# Designing a minibinder for nitrilotriacetate monooxygenase component B

How can a small helical protein cover a mixed patch of hydrophobic side chains, charges and backbone amides while replacing the hydrogen bonds that water provides? That problem faces a 93-residue minibinder against nitrilotriacetate monooxygenase component B from an unclassified Geomicrobium. All structures and binding effects here are computed predictions, not experimental findings.

Target sequence: MDDHLFRRAMANFTTGITVVTTENNREIHGMTANAFMSISLEPKLIAISVDHRTNMYKKITQSKRFAVNILDTSQEDISKLFANQVPGKEQFAFADFNGYPVIPEAMVQLLCTTYDEVEAGDHTIFIGEVQNMQLNDKDVEDPLVYYRGAYRSLNEKPQQ

Starting binder, the first lead: GPRLSEEDLEELVEILRIWAERILRAEGGNPHVYESLRALAQNFLEKMSGKPGEVDLEEVVGDMSDSVQFIVPDKEEAREIFEALEEVVRRRQ

1. What follows from F44S+D66H, in binder helices 2 and 3? The variant comes out far behind in the prediction. In the starting design, Phe44 rests against target Asn84, while Asp66 hydrogen-bonds to the target's His29 and the backbone of its Asn55 and Met56. The variant cannot be placed reliably on the target, so its contacts are unknown, and either edit could be responsible.

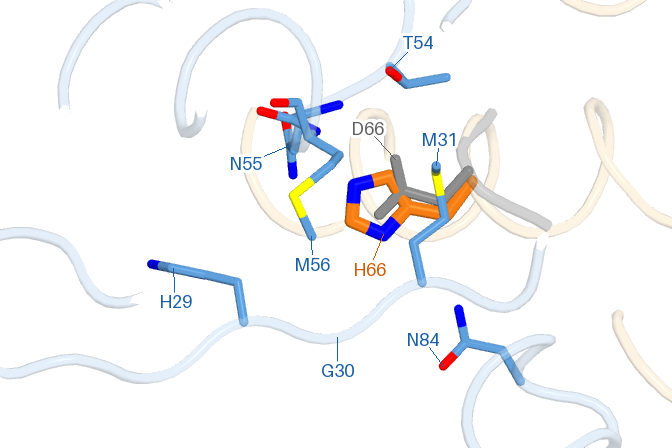
D66H is shown near target His29, Asn55 and Met56, with the old side chain gray, the new one orange and target residues blue. Each close-up shows one of several predicted models, with close polar atoms joined by dashes; the text counts only contacts that most of the models share.

2. How does Q69S+E86A, shortening side chains in helices 3 and 4, fare? It is expected to reduce affinity. Binder Gln69 lies against target Val50, Asp51 and Thr54 and bonds to the Asp51 backbone, whereas serine only grazes target Met31 and Thr54. Binder Ala86 gives up the glutamate's salt bridge to target Arg53. Either loss may matter.

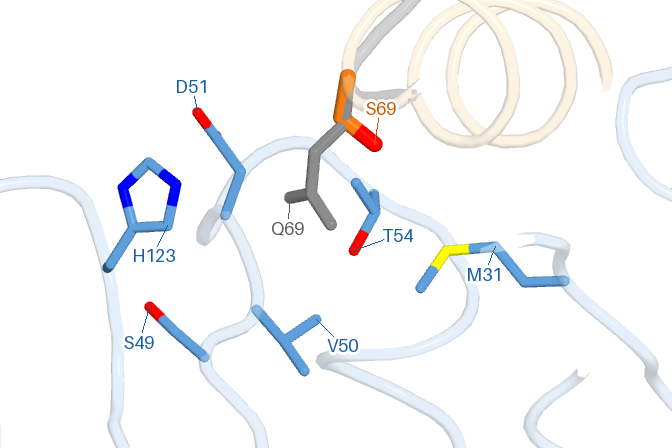
Q69S is shown with target Met31, Val50, Asp51 and Thr54.

3. What if acids in helix 3 become amides, through D63N+D66Q? A large reduction in affinity is expected. Binder Asn63 trades a hydrogen bond to target Asn55 for bonds to target Asn84 and Lys89. Binder Gln66 still reaches the target backbone at Asn55 and Met56 but loses the bond to His29. Carboxylates generally accept hydrogen bonds more strongly than amides, so the missing charge at one or both positions is a plausible cause.

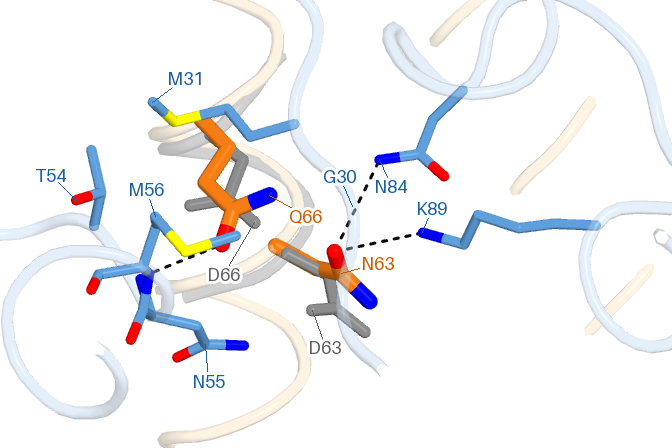
D63N+D66Q is shown with target Asn55, Met56, Asn84 and Lys89.

4. Where does K47L+D63Y, in helices 2 and 3, leave the design? Behind the current lead, according to the prediction. Binder Leu47 cannot keep the lysine's salt bridge to target Glu90. Binder Tyr63 leans on target His29 instead of hydrogen-bonding to target Asn55 and Asn84. A new salt bridge from binder Glu58 to target Lys58 apparently does not cover these polar losses.

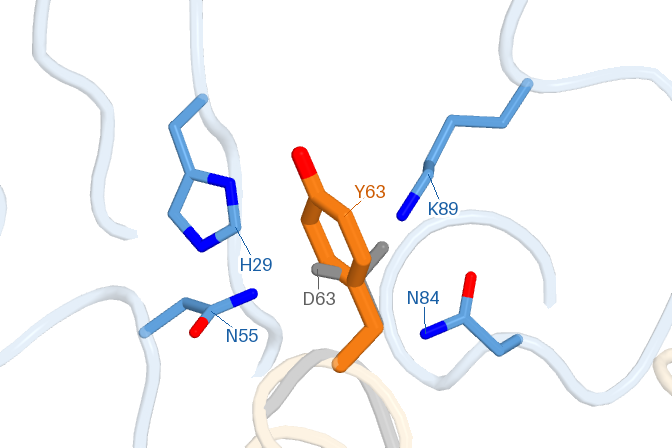
D63Y is shown with target His29, Asn55, Asn84 and Lys89.

5. What does D66I+S67W do in the middle of helix 3? It puts the design far behind in the prediction. Binder Asp66 and Ser67 both hydrogen-bond to target backbone, the serine at Ala83, and the serine also bonds to target Asn84. No dependable bound arrangement emerges for the variant. Isoleucine has no polar side-chain group and tryptophan may crowd the site, but both explanations are inferences.

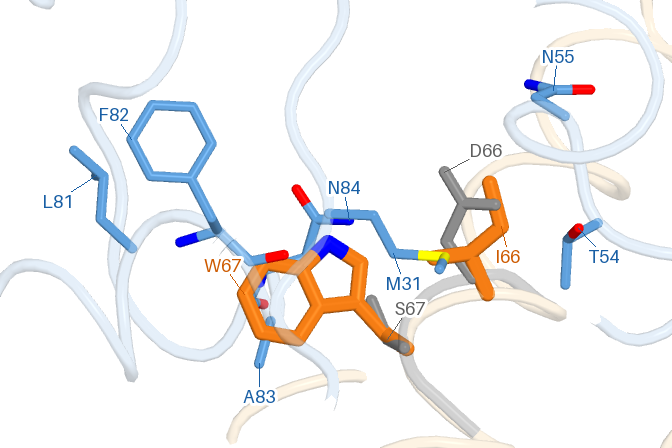
D66I+S67W is laid onto the earlier design's pose, near target Met31, Asn55, Ala83 and Asn84.

6. What is the effect of D74Y, in the loop after helix 3? This edit is expected to reduce affinity. Binder Asp74 forms a salt bridge with target Arg7; tyrosine still touches the arginine but cannot pair with its charge. The backbone of binder Phe70 also loses its hydrogen bond to target Tyr146. With no other edit involved, the result suggests that an acid suits this position.

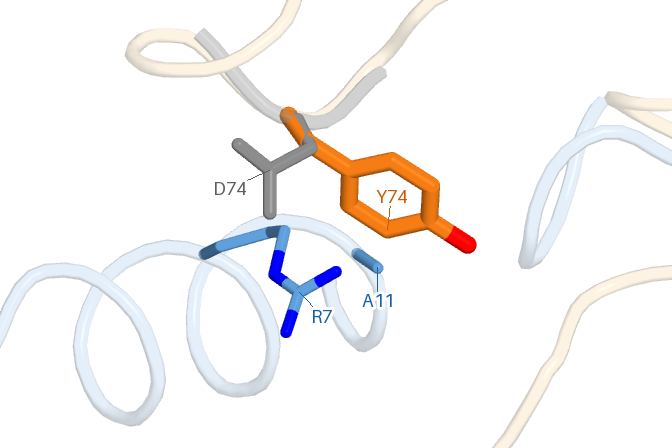
D74Y is shown with target Arg7 and Ala11.

7. How does S49T+D66E, in a loop and helix 3, compare? It comes out ahead in the prediction and becomes the current lead. Binder residue 49 has no persistent target contact before or after. Binder Glu66 keeps the charge and the bonds to the target's His29 and Asn55–Met56 backbone, while its longer chain now lies against His29 and Thr54. Nearby, binder Gln69 gains a hydrogen bond to target His123 and binder Ile71 a backbone bond to target Tyr146, though binder Gly62 loses its bond to target Asn55. The longer acid is the likelier contributor, but it is not tested alone.

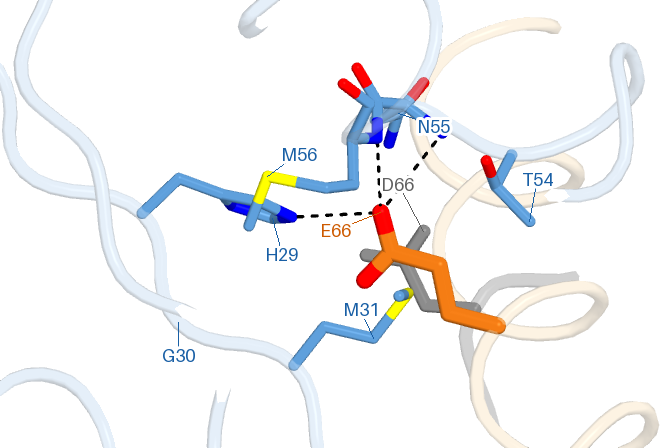
D66E is shown with target His29, Met31, Thr54, Asn55 and Met56.

8. What happens with V33I+E66Y, in helices 2 and 3? The prediction places it far behind. Binder Val33 only skims target Arg148 and Gly149, whereas Glu66 is closely engaged. Replacing that acid with a bulky ring plausibly disrupts its hydrogen bonds, although the variant's placement is too uncertain to confirm this.

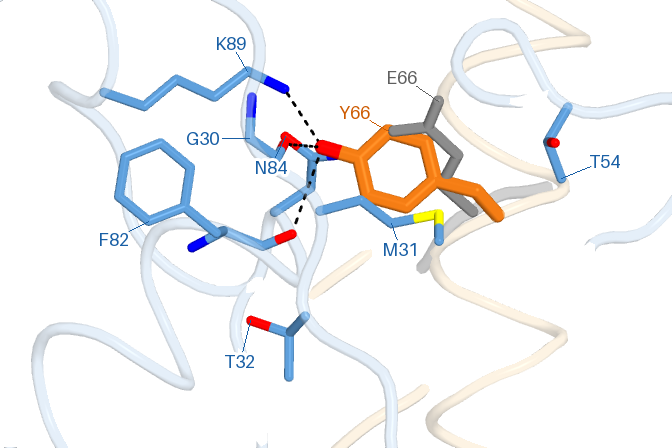
E66Y is shown with target Met31, Thr54, Phe82 and Asn84.

9. What comes of E83D, a shorter acid in helix 4? Expected affinity is about the same, and the edit is not kept. Binder Glu83 has no lasting target contact, while Asp83 forms a salt bridge with target Arg53. Perhaps the pairing gains little over leaving both charges in water.

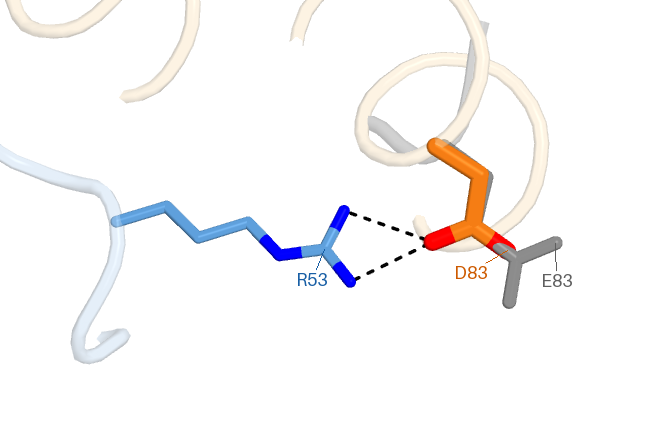
E83D is shown with target Arg53.

10. How does the design respond to aromatic rings in helices 2 and 3, through V33F+S65Y? Affinity is expected to fall sharply. Binder Phe33 finds no stable partner, and Tyr65 touches target Arg53, as serine does. Binder Asn30, Asn43 and Gln69 lose hydrogen bonds to the target backbone at Arg148, Val86 and Asp51, respectively, although binder Asp63 gains a salt bridge to target Lys89. Such scattered losses suggest that added bulk shifts the binder.

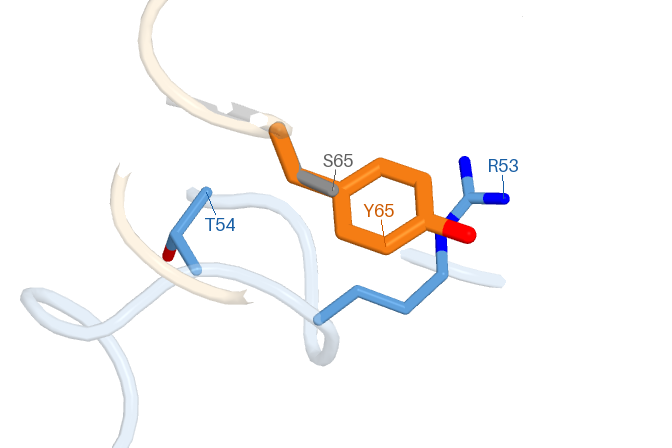
S65Y is shown with target Arg53 and Thr54.

11. What about N30L+E66V, in a loop and helix 3? This pair comes out far behind in the prediction. Binder Asn30 bonds to the target backbone at Arg148, and binder Glu66 does so at Asn55 and Met56. Neither hydrocarbon side chain can make such bonds. That is a likely explanation, but there is no trustworthy model of the variant complex to check.

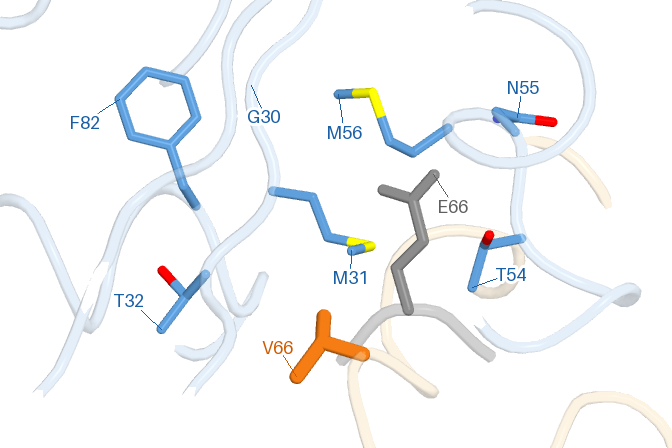
E66V is shown with target Met31, Thr54, Asn55 and Met56.

12. What does exchanging bases in helix 4, with R79K, bring? The prediction is essentially level, and the current lead stays. Binder Arg79 pairs with target Asp122 in the starting design but has no consistent contact in the current lead, and lysine merely brushes target Arg53. Keeping the charge at a loosely engaged position plausibly changes little.

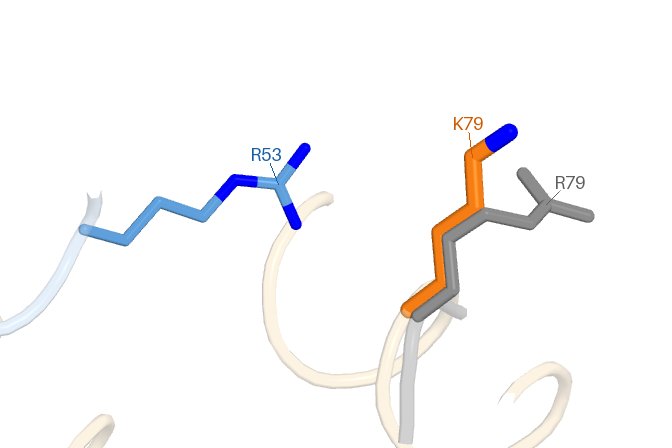
R79K is shown with target Arg53.

13. Where does F82I, also in helix 4, land? It is expected to enhance affinity and is carried forward. Binder Phe82 lies against target Asp51 and Arg53, while isoleucine keeps only Arg53. Binder Ser65 and Phe70 lose packing against target Arg53 and Tyr151, respectively, and binder Gln69 loses its bond to the target's Asp51 backbone. The smaller side chain may fit more comfortably, but the contacts do not explain the gain.

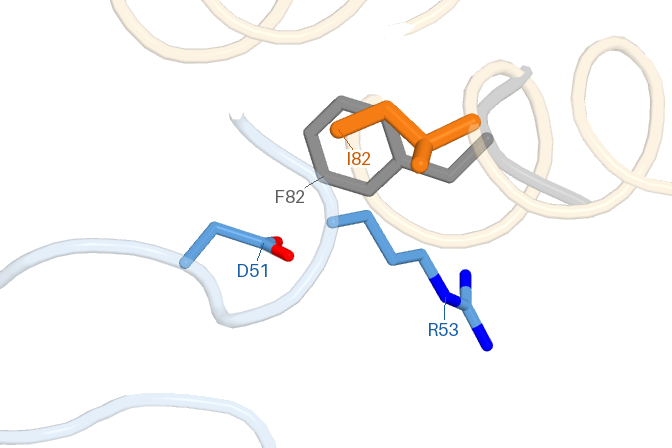
F82I is shown with target Asp51 and Arg53.

14. What results from S65I+E86A, in helices 3 and 4? The pair comes out ahead in the prediction, and both edits join the current lead. Binder Ser65 hardly reaches the target, whereas Ile65 nestles against target Asp51, Arg53 and Thr54, and binder Gln69 regains its bond to the Asp51 backbone. Binder Ala86 largely withdraws from target Arg53. Isoleucine may help by covering the carbon-rich parts of these polar residues, though neither this step nor step 2 isolates the effect of E86A.

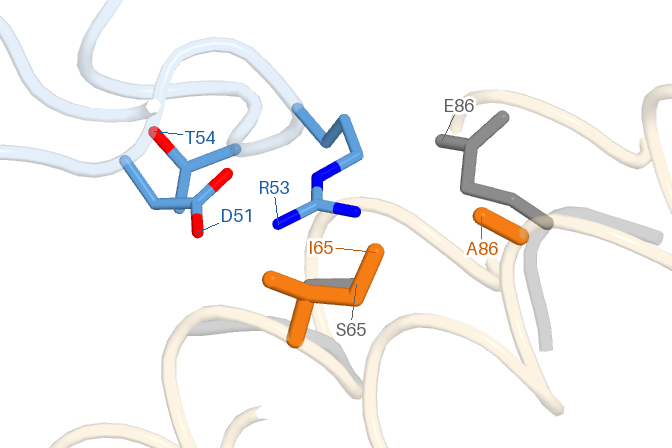
S65I+E86A is shown with target Asp51, Arg53 and Thr54.

15. What if bulk moves from helix 3 to helix 4, with I65A+I82F? The exchange is expected to reduce affinity. Binder Ala65 loses contact with target Asp51, which the restored binder Phe82 picks up. Elsewhere, binder Phe70 regains its backbone bond to target Tyr146, but losses include the links from binder Ser36 to target Gln85 and from binder Glu58 to target Lys58. The result agrees with step 13's preference for Ile82, leaving the share of I65A uncertain.

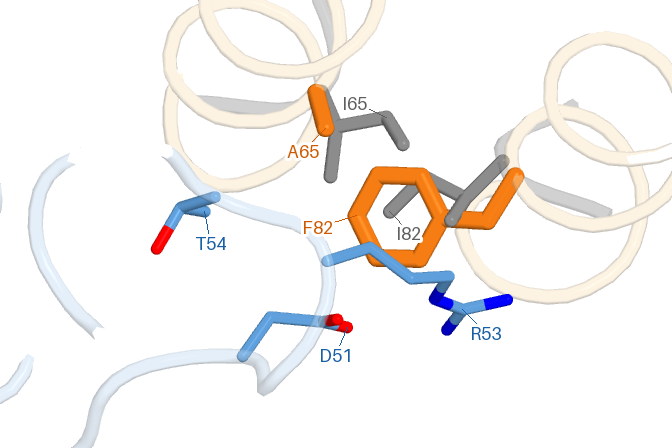
I65A+I82F is shown with target Asp51, Arg53 and Thr54.

16. How does L40I+S67M, in helices 2 and 3, perform? It falls far behind in the prediction. Binder Met67 touches target Ala83 and Asn84 without the serine's hydrogen bonds to them. Binder residue 40 shifts from target Asn84 to Gln85, and binder Ala39 and Asn43 lose packing against target Gln85 and Val86. As in step 5, position 67 may need to stay small and polar, but both steps include another edit.

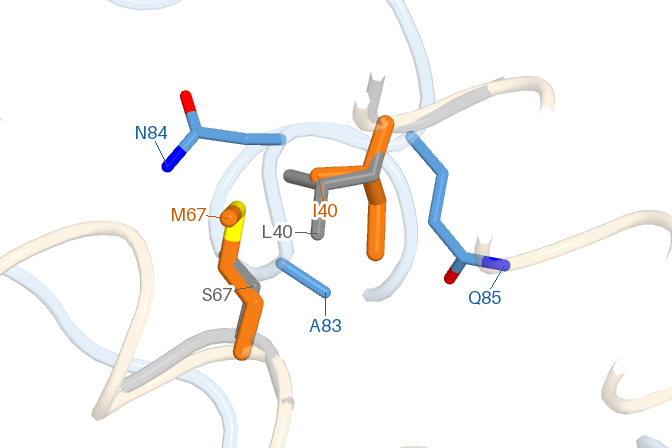
L40I+S67M is shown with target Ala83, Asn84 and Gln85.

The best design is the one from step 14. It carries S49T+S65I+D66E+F82I+E86A and comes out far ahead of the start in the prediction, with a confidently modelled interface.

Final binder: GPRLSEEDLEELVEILRIWAERILRAEGGNPHVYESLRALAQNFLEKMTGKPGEVDLEEVVGDMIESVQFIVPDKEEAREIIEALAEVVRRRQ

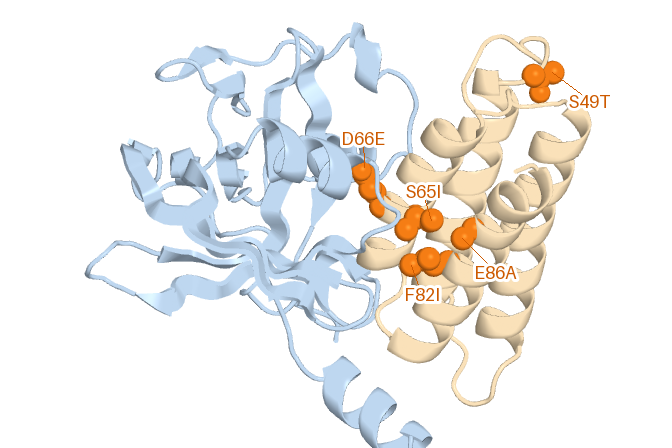
The whole final complex is shown with the target pale blue, the binder pale orange and side chains that differ from the start as orange spheres.

The predictions favor an interface centered on binder helix 3. Position 66 calls for an acid, probably best glutamate, facing the target's His29 and Asn55–Met56 backbone. Every nonacidic replacement falls far behind, though always alongside another edit. Binder Ser67 and Gln69 supply further bonds to target backbone, and binder Asp63 engages target Asn55 and Lys89. Binder Phe70, never edited, sits in a largely hydrophobic patch including target Ile17, Ala33, Ala83 and Tyr146.

Around that center, the predictions favor isoleucines at binder positions 65 and 82 against target Arg53, and an acid at binder position 74 opposite target Arg7. The best design also retains the hydrogen bonds of binder Asn30 and Asn43 and the pairing of binder Lys47 with target Glu90. The changes to avoid, judging mostly from paired edits, are removing the binder's acids at 63, 66 or 74, enlarging Ser67, shortening Gln69, and placing aromatic rings at 65 or 82.